# Design review of a minibinder against RsfS

The target is the ribosomal silencing factor RsfS from Spirochaetes bacterium RBG_16_67_19.

Target sequence: MEDTARTDALAVARLLEEHRGEDVVVLDVGEAAGWTDYFVIATLASSVRRRGVLRAVGAYLEARDIPRLNPHRLQPEGEGWILLDCGRMVIHLMDPEARAFYELEKLWFRSQALYSSNSSRSSSSSSS

Starting binder sequence: QLKEYYKKKLKNVYIKYIKNYLFSYVGEGKTDEDEFENFLFKRFPRVDTKFLLPVLEFVKKKYKEEIEEIKEELEEQ

Predicted starting complex, target first:
Amino acid sequence: MEDTARTDALAVARLLEEHRGEDVVVLDVGEAAGWTDYFVIATLASSVRRRGVLRAVGAYLEARDIPRLNPHRLQPEGEGWILLDCGRMVIHLMDPEARAFYELEKLWFRSQALYSSNSSRSSSSSSS
Amino acid sequence: QLKEYYKKKLKNVYIKYIKNYLFSYVGEGKTDEDEFENFLFKRFPRVDTKFLLPVLEFVKKKYKEEIEEIKEELEEQ
């Protein structure tokens, strides 16, 4: 029996990549975070692009009857980070500065990447 | 326990989350502070309330003007 939250997280990741999201990842954070199961994270450099992606993501969520825990749709002004809390999945649309500053991928030790759109183009040497 | 560096980064993430939840709550025209606190406790059941409540108070103080702007926008509706 497959977890529908996992399926949705992967589907959103592909949607984000189709709409020019960069460094798209899906992290299984259930053990590490304890309050949600998946993070979907994408880098989007401009506010116009982030808003366009929101429309596509919103349509997906509506078609799947996935409610948001933060339903008010604020205009994203001056902040490079849009957060959509869908309960078992949290979607993070970040500009490059926010992505680097918050280091979301590193905060939850033992999380496992289920998807990575840019692994072949990223610095493969990662400073391990 | 997390390394001190990542504890500070994680706190900044919780500040961002709590800010977004509070802005959304106020943006829906809701005002019940106890209801909002209970939402946070349910959303973060493994996070100590002795951590969550001070972060919430910090968010309320830091973003007081933005919260008032949201309320004003609702009244102009």

All structures and binding effects described here are computed, and none has been measured.

1. The first variant, p.Tyr21Trp, replaces a tyrosine in the binder's first helix that lies against target Asn70 and Asp85 and hydrogen-bonds to Asp85. It scores far below the starting design, which remains the current lead. The tryptophan keeps those contacts and adds target Trp35, so lost contacts do not explain the drop. The larger ring may fit this site less comfortably.

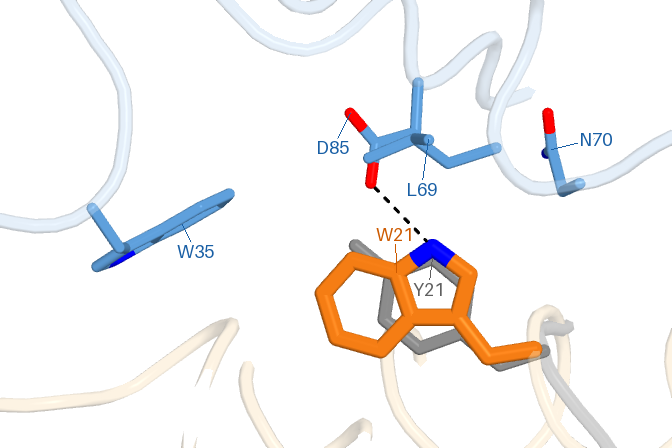
The p.Tyr21Trp site beside target Trp35, Leu69, Asn70 and Asp85, with the old side chain in gray, the new one in orange and target residues in blue. Throughout, dashed lines are the polar contacts of just the one model drawn; only those that persist from model to model count as bonds in the text.

2. In p.Lys9Met, the outgoing first-helix lysine hydrogen-bonds to the backbone of target Phe101. Predicted binding is essentially unchanged, and the replacement is not kept. Methionine gives up the bond but rests against target Phe101 and Tyr102, so nonpolar contact probably makes up for the polar one.

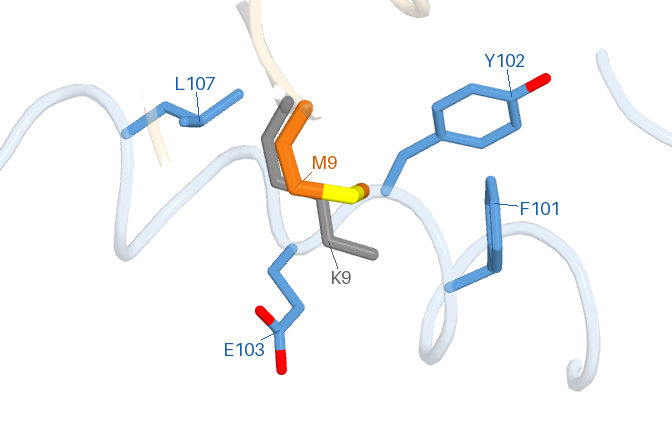
Binder p.Lys9Met with target Phe101, Tyr102, Glu103 and Leu107.

3. One turn along the helix, p.Asn12Leu replaces an asparagine that touches target Tyr102. This variant is predicted to bind better and becomes the current lead. Leucine sits against target Phe101 instead, while binder Ile70 picks up a contact with target Leu74. A nonpolar side chain plausibly suits this aromatic patch better than an amide, which is costly to shield from water.

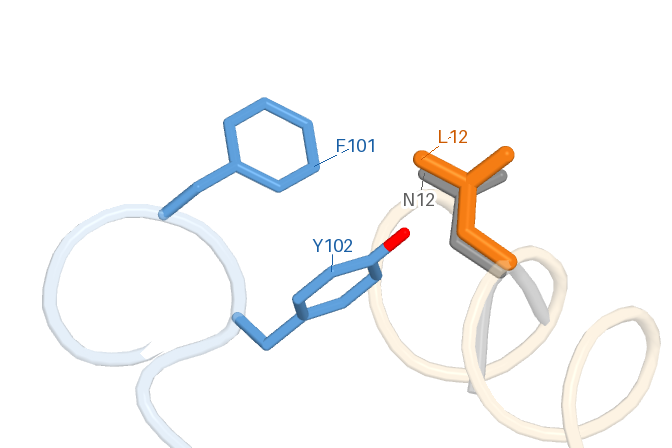
Binder p.Asn12Leu next to target Phe101 and Tyr102.

4. The variant p.Tyr14Asp/p.Tyr17Glu/p.Phe44Ile changes three aromatic residues around target Trp35. Binder Tyr14 grazes that tryptophan and loop residue Phe44 rests on it, while Tyr17 contacts target Trp35, Leu83 and His92 and hydrogen-bonds to the histidine. The set is predicted to destabilize the complex severely and is dropped. No reliable binding arrangement emerges. Swapping rings for acids beside a largely nonpolar surface is a likely cause, though no single replacement can be blamed.

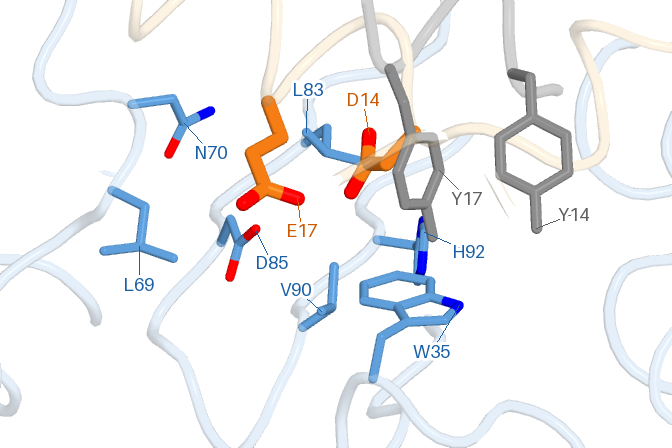
Binder p.Tyr17Glu and p.Tyr14Asp, overlaid on the earlier design's pose, near target Trp35, Leu83 and His92.

5. In p.Tyr5Phe/p.Val13Leu/p.Phe44His, binder Tyr5 starts out hydrogen-bonded to target Glu103, Val13 is nestled among target Trp81, Tyr102, Leu104 and Leu107, and Phe44 touches target Trp35. The variant scores far below the current lead and is discarded. Its position on the target is too uncertain to assign contacts. Leucine may crowd the valine's pocket, but the missing hydroxyl at position 5 or the more polar ring at 44 could also contribute.

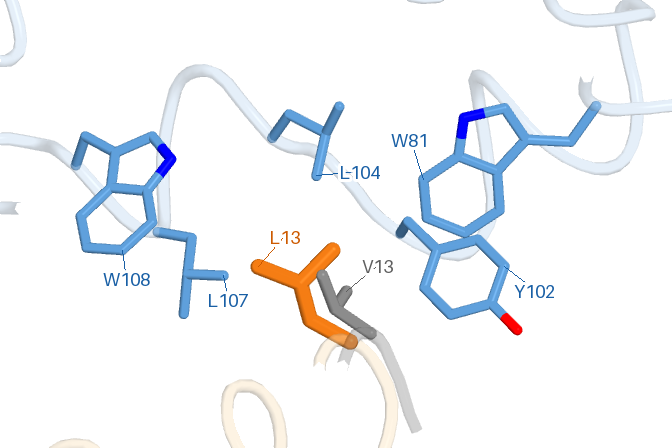
Binder p.Val13Leu among target Trp81, Tyr102, Leu104, Leu107 and Trp108.

6. Next comes p.Tyr14Arg/p.Ser24Asn/p.Glu73Asp. Binder Tyr14 brushes target Trp35, Ser24 touches target Asn70 and His72 and bonds to the His72 backbone, and third-helix Glu73 lies against target Leu74. Together the replacements are expected to hurt greatly, and none is kept. The prediction offers no trustworthy placement of the binder, leaving the cause open. One possibility is that asparagine is too large for the serine's place against the target loop.

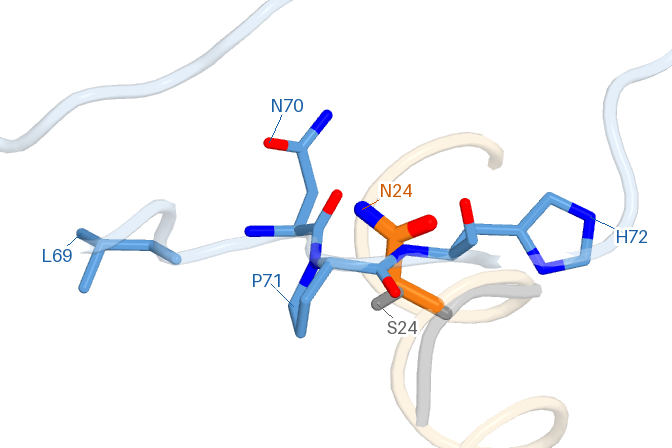
Binder p.Ser24Asn, overlaid on the earlier design's pose, beside target Leu69, Asn70, Pro71 and His72.

7. With p.Tyr21His, the tyrosine that touches target Asn70 and bonds to target Asp85 gives way to a smaller ring. The variant is predicted to bind worse and is set aside. Histidine preserves those interactions and adds target Leu69. Elsewhere, binder Tyr14 gains a hydrogen bond to target Trp35, and binder Val13 loses target Leu107. Since both tryptophan and histidine keep the Asp85 bond yet fall short, tyrosine's particular shape and reach probably matter.

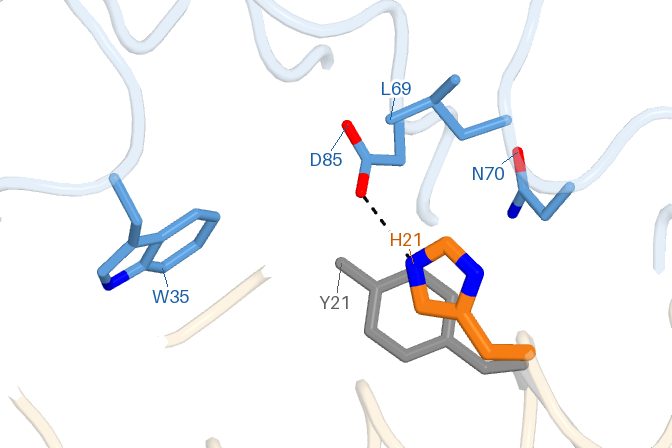
Binder p.Tyr21His with target Trp35, Leu69, Asn70 and Asp85.

8. The replacement p.Pro45Phe alters a binder loop proline that only skims target Gly34 and Trp35. It scores below the current lead and is not retained. Phenylalanine and binder Tyr14 both engage target Trp35, but binder Lys16 loses its bond to the target Trp81 backbone, and binder Ser24 and Ile70 lose side contacts with target His72 and Leu74, respectively. Removing the proline may reshape the loop and shift the binder, outweighing the local gain.

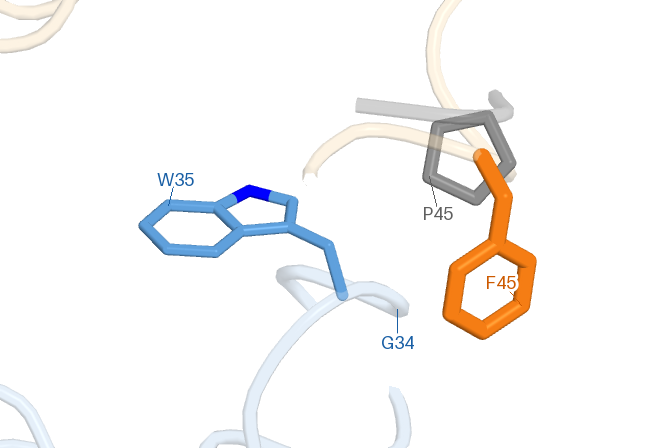
Binder p.Pro45Phe near target Gly34 and Trp35.

9. In p.Lys16Met, the original first-helix lysine forms a salt bridge with target Glu79, lies along target Trp81 and bonds to its backbone. The variant scores about level with the current lead, which stays in place. Methionine contacts target Trp81 and Tyr102, while binder Ser24 and Ile70 again lose their contacts with target His72 and Leu74. As at position 9, a long nonpolar chain seems able to compensate for a lysine's polar interactions.

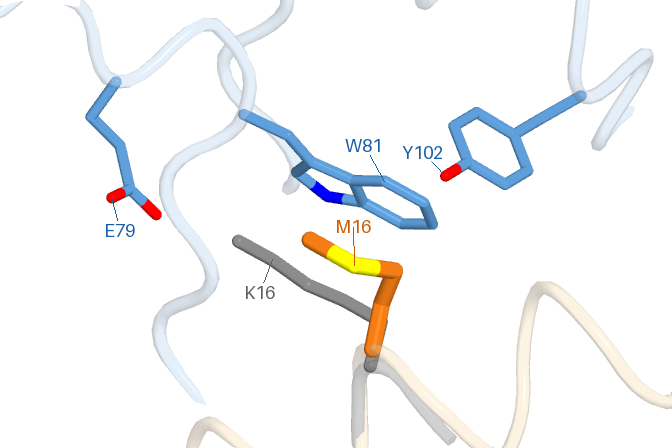
Binder p.Lys16Met with target Glu79, Trp81 and Tyr102.

10. The variant p.Tyr5Glu/p.Lys9Ile/p.Asn20Arg changes three first-helix positions. In the current lead, binder Tyr5 bonds to target Glu103, and Lys9 forms a salt bridge with it, touches target Phe101 and Tyr102 and bonds to the Phe101 backbone. Binder Asn20 just reaches target Asn70 and Leu83. The combination is predicted to bind much worse and is dropped. Glu5 finds no lasting partner, Ile9 contacts target Tyr102 and Leu107, binder Val13 loses Leu107, and Arg20 remains marginal. Removing both partners of Glu103 while placing an acid nearby may account for the loss.

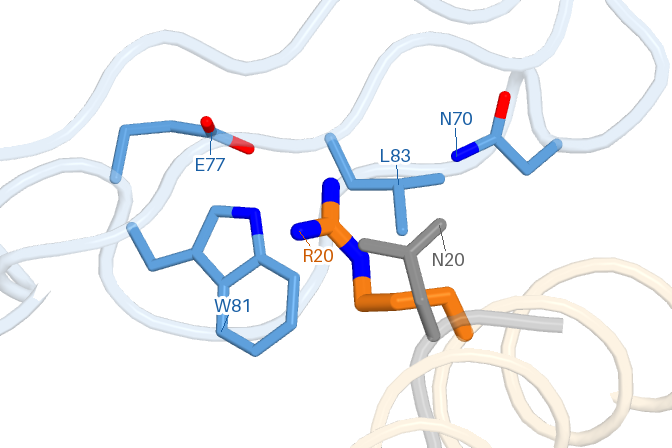
Binder p.Asn20Arg near target Asn70, Glu77, Trp81 and Leu83.

11. With p.Tyr17Met/p.Tyr21Thr/p.Ser24Val, three binder residues that hydrogen-bond to the target change together: Tyr17 bonds to His92, Tyr21 to Asp85 and Ser24 to the His72 backbone. A large destabilization is predicted, and the variant is discarded. All three bonds disappear. Met17 still touches target Trp35 and Leu83, and Val24 touches target Asn70, but Thr21 makes no consistent contact. Binder Val13 and Arg43 also lose contacts, while Leu12 and Tyr14 gain some. This stretch probably needs both aromatic bulk and well-placed polar groups.

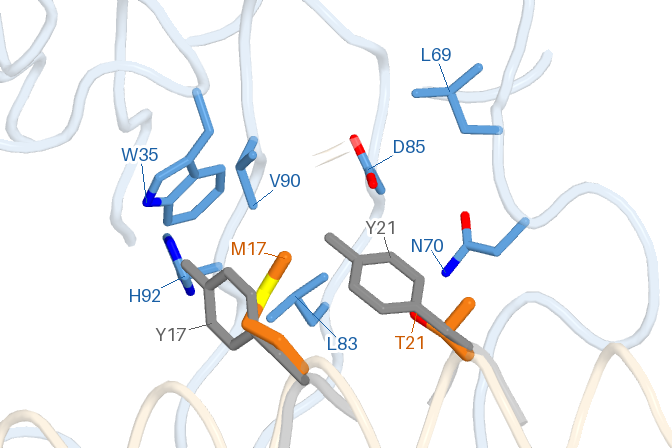
Binder p.Tyr17Met and p.Tyr21Thr facing target Trp35, Asn70, Leu83, Asp85 and His92.

12. In p.Asn20Ser/p.Thr49Arg/p.Glu69Lys, binder Asn20 has only slight contact with target Asn70 and Leu83, and third-helix Thr49 and Glu69 have no persistent target partners. The variant scores above the current lead and takes its place. Ser20 hydrogen-bonds to target Asn70, while Arg49 and Lys69 stay out of regular contact. Binder Ser24 lets go of target His72, and binder Ile70 of target Leu74. The new bond is a plausible source of the gain, but added positive charge could also suit this acid-rich target, and the effects cannot be separated.

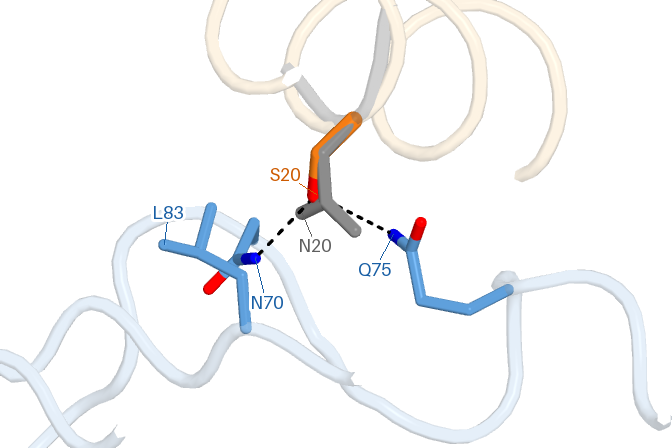
Binder p.Asn20Ser with target Asn70, Gln75 and Leu83.

13. The variant p.Tyr5Trp/p.Lys9Ile/p.Pro45Glu replaces both binder partners of target Glu103, including the lysine bonded to the target Phe101 backbone, along with the proline at the edge of target Trp35. It is expected to hurt and is not kept. Trp5 only brushes target Phe101 and Glu103, Ile9 lies against target Phe101, Tyr102 and Leu107, and Glu45 has no stable contact. Binder Tyr14 gains a bond to Trp35. Either the lost polar interactions or the altered loop could be responsible.

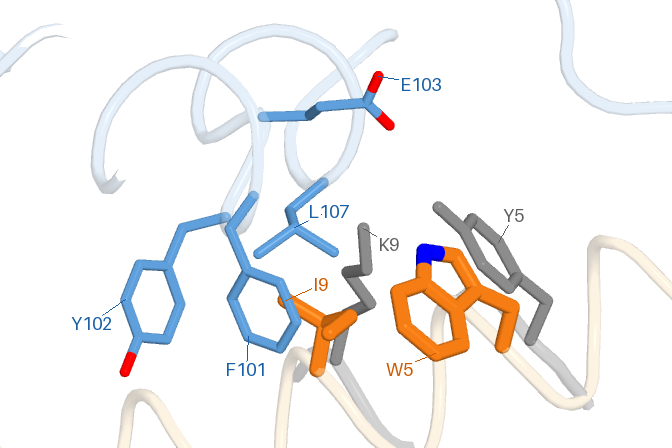
Binder p.Lys9Ile and p.Tyr5Trp beside target Phe101, Tyr102, Glu103 and Leu107.

14. The single replacement p.Phe23Glu removes a first-helix ring that makes glancing contact with target Pro76. Predicted binding worsens, so the phenylalanine stays. Glutamate finds no regular target partner, and binder Lys19 loses its salt bridge with target Glu79. The new acid, one turn from that lysine, may draw it away from the target.

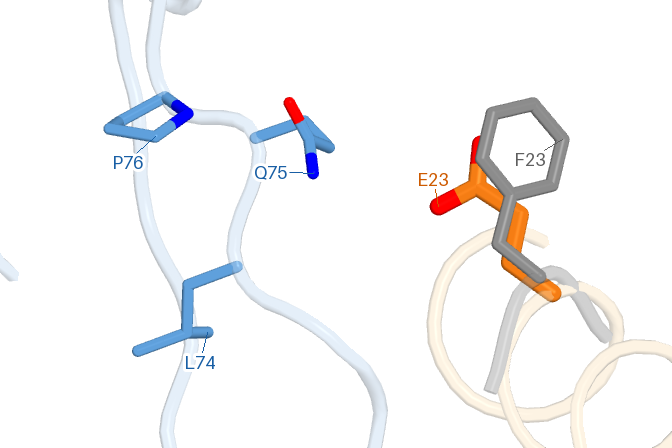
Binder p.Phe23Glu near target Leu74, Gln75 and Pro76.

15. In p.Lys9Pro/p.Lys16Met/p.Arg43Glu, the two binder lysines begin paired with target Glu103 and Glu79. Second-helix Arg43 forms a salt bridge with target Asp85, bonds to the backbones of target Trp35 and Gly87, and touches target Leu69. The variant scores far below the current lead and is dropped. No dependable model of the complex results. Met16 was tolerated alone in variant 9, so suspicion falls on a proline disrupting the helix and on a charge reversal facing Asp85.

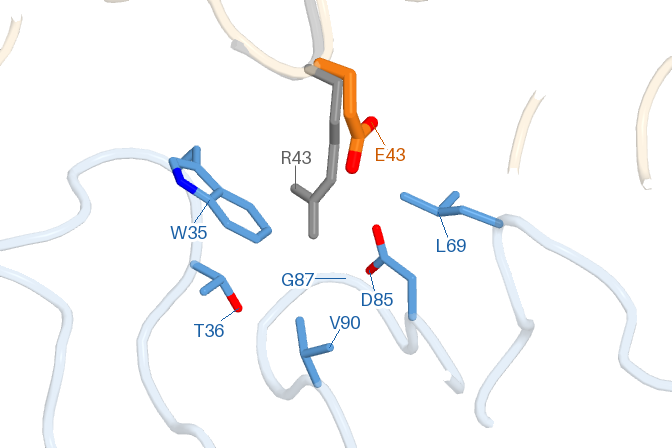
Binder p.Arg43Glu, overlaid on the earlier design's pose, near target Trp35, Leu69, Asp85 and Gly87.

16. The variant p.Lys16Met/p.Ser20Glu/p.Phe44Tyr replaces binder residues that engage target Glu79 and Trp81, target Asn70, and target Trp35, respectively. It is predicted to destabilize the complex and is set aside. Met16 keeps contact with Trp81, and Tyr44 with Trp35. Glu20 trades the Asn70 bond for a salt bridge with target Arg73 and contact with target Leu83, while binder Leu10 and Ser24 each gain an interaction. However, Glu20 sits close to Glu79, now without Lys16 as a partner, and that repulsion may contribute.

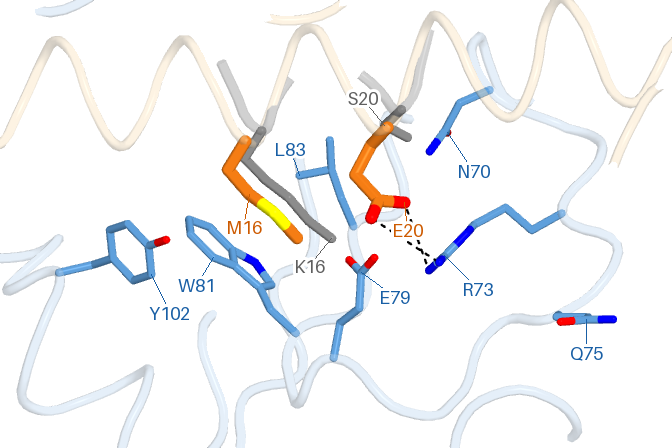
Binder p.Ser20Glu and p.Lys16Met with target Asn70, Arg73, Glu79, Trp81 and Leu83.

17. On its own, p.Phe44Tyr adds a hydroxyl to the binder loop ring that rests on target Trp35. It scores below the current lead and is not adopted. The Trp35 contact persists, so the contacts offer no explanation, although an unpaired hydroxyl may be unwelcome here. This replacement could account for some of the loss in variant 16.

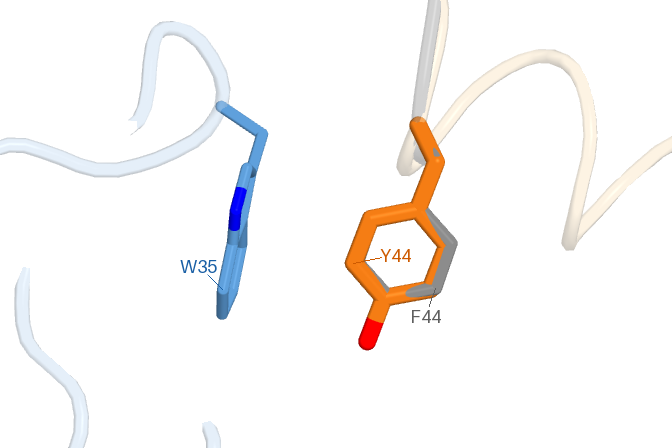
Binder p.Phe44Tyr against target Trp35.

The best design overall is variant 12, which carries p.Asn12Leu/p.Asn20Ser/p.Thr49Arg/p.Glu69Lys. It is predicted to bind better than the starting design, and its interface is modelled with confidence.

Final binder sequence: QLKEYYKKKLKLVYIKYIKSYLFSYVGEGKTDEDEFENFLFKRFPRVDRKFLLPVLEFVKKKYKEEIEKIKEELEEQ

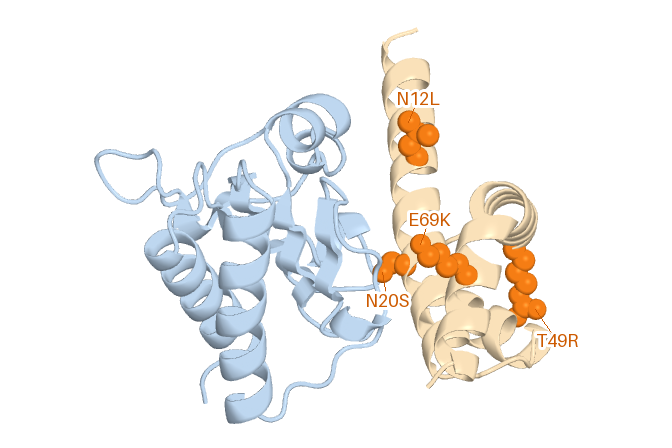
The final complex, with the target in pale blue, the binder in pale orange and side chains that differ from the start as orange spheres.

The predictions favor a binder whose first helix covers the target's aromatic and nonpolar surface while supplying partners for nearby polar groups. Binder position 21 prefers tyrosine, bonded to target Asp85, over either other ring tried. Leucine improves on asparagine at position 12, beside target Phe101, and phenylalanine is preferred to tyrosine at 44, against target Trp35. Long, flexible side chains suit positions 9 and 16, where methionine roughly matches lysine.

Binder Val13 near target Trp81 and Leu104, Tyr17 bonded to target His92, Arg43 paired with target Asp85, and Tyr5 bonded to target Glu103 also look worth keeping, although they were changed only in combinations. The same caution applies to the small hydrogen-bonding serine at 20 and to the basic residues at 49 and 69. Binder Tyr6 and Leu10 cover target Lys106, Leu107 and Trp108 but were never varied.

The predictions disfavor replacing binder Phe23 with an acid or Pro45 with a bulky ring, even though both lie at the fringe of the interface. Placing acids near target Glu79, Asp85 or Glu103, or a proline within the first helix, also appears risky. Extra contact with target Trp35 does not in itself improve predicted binding.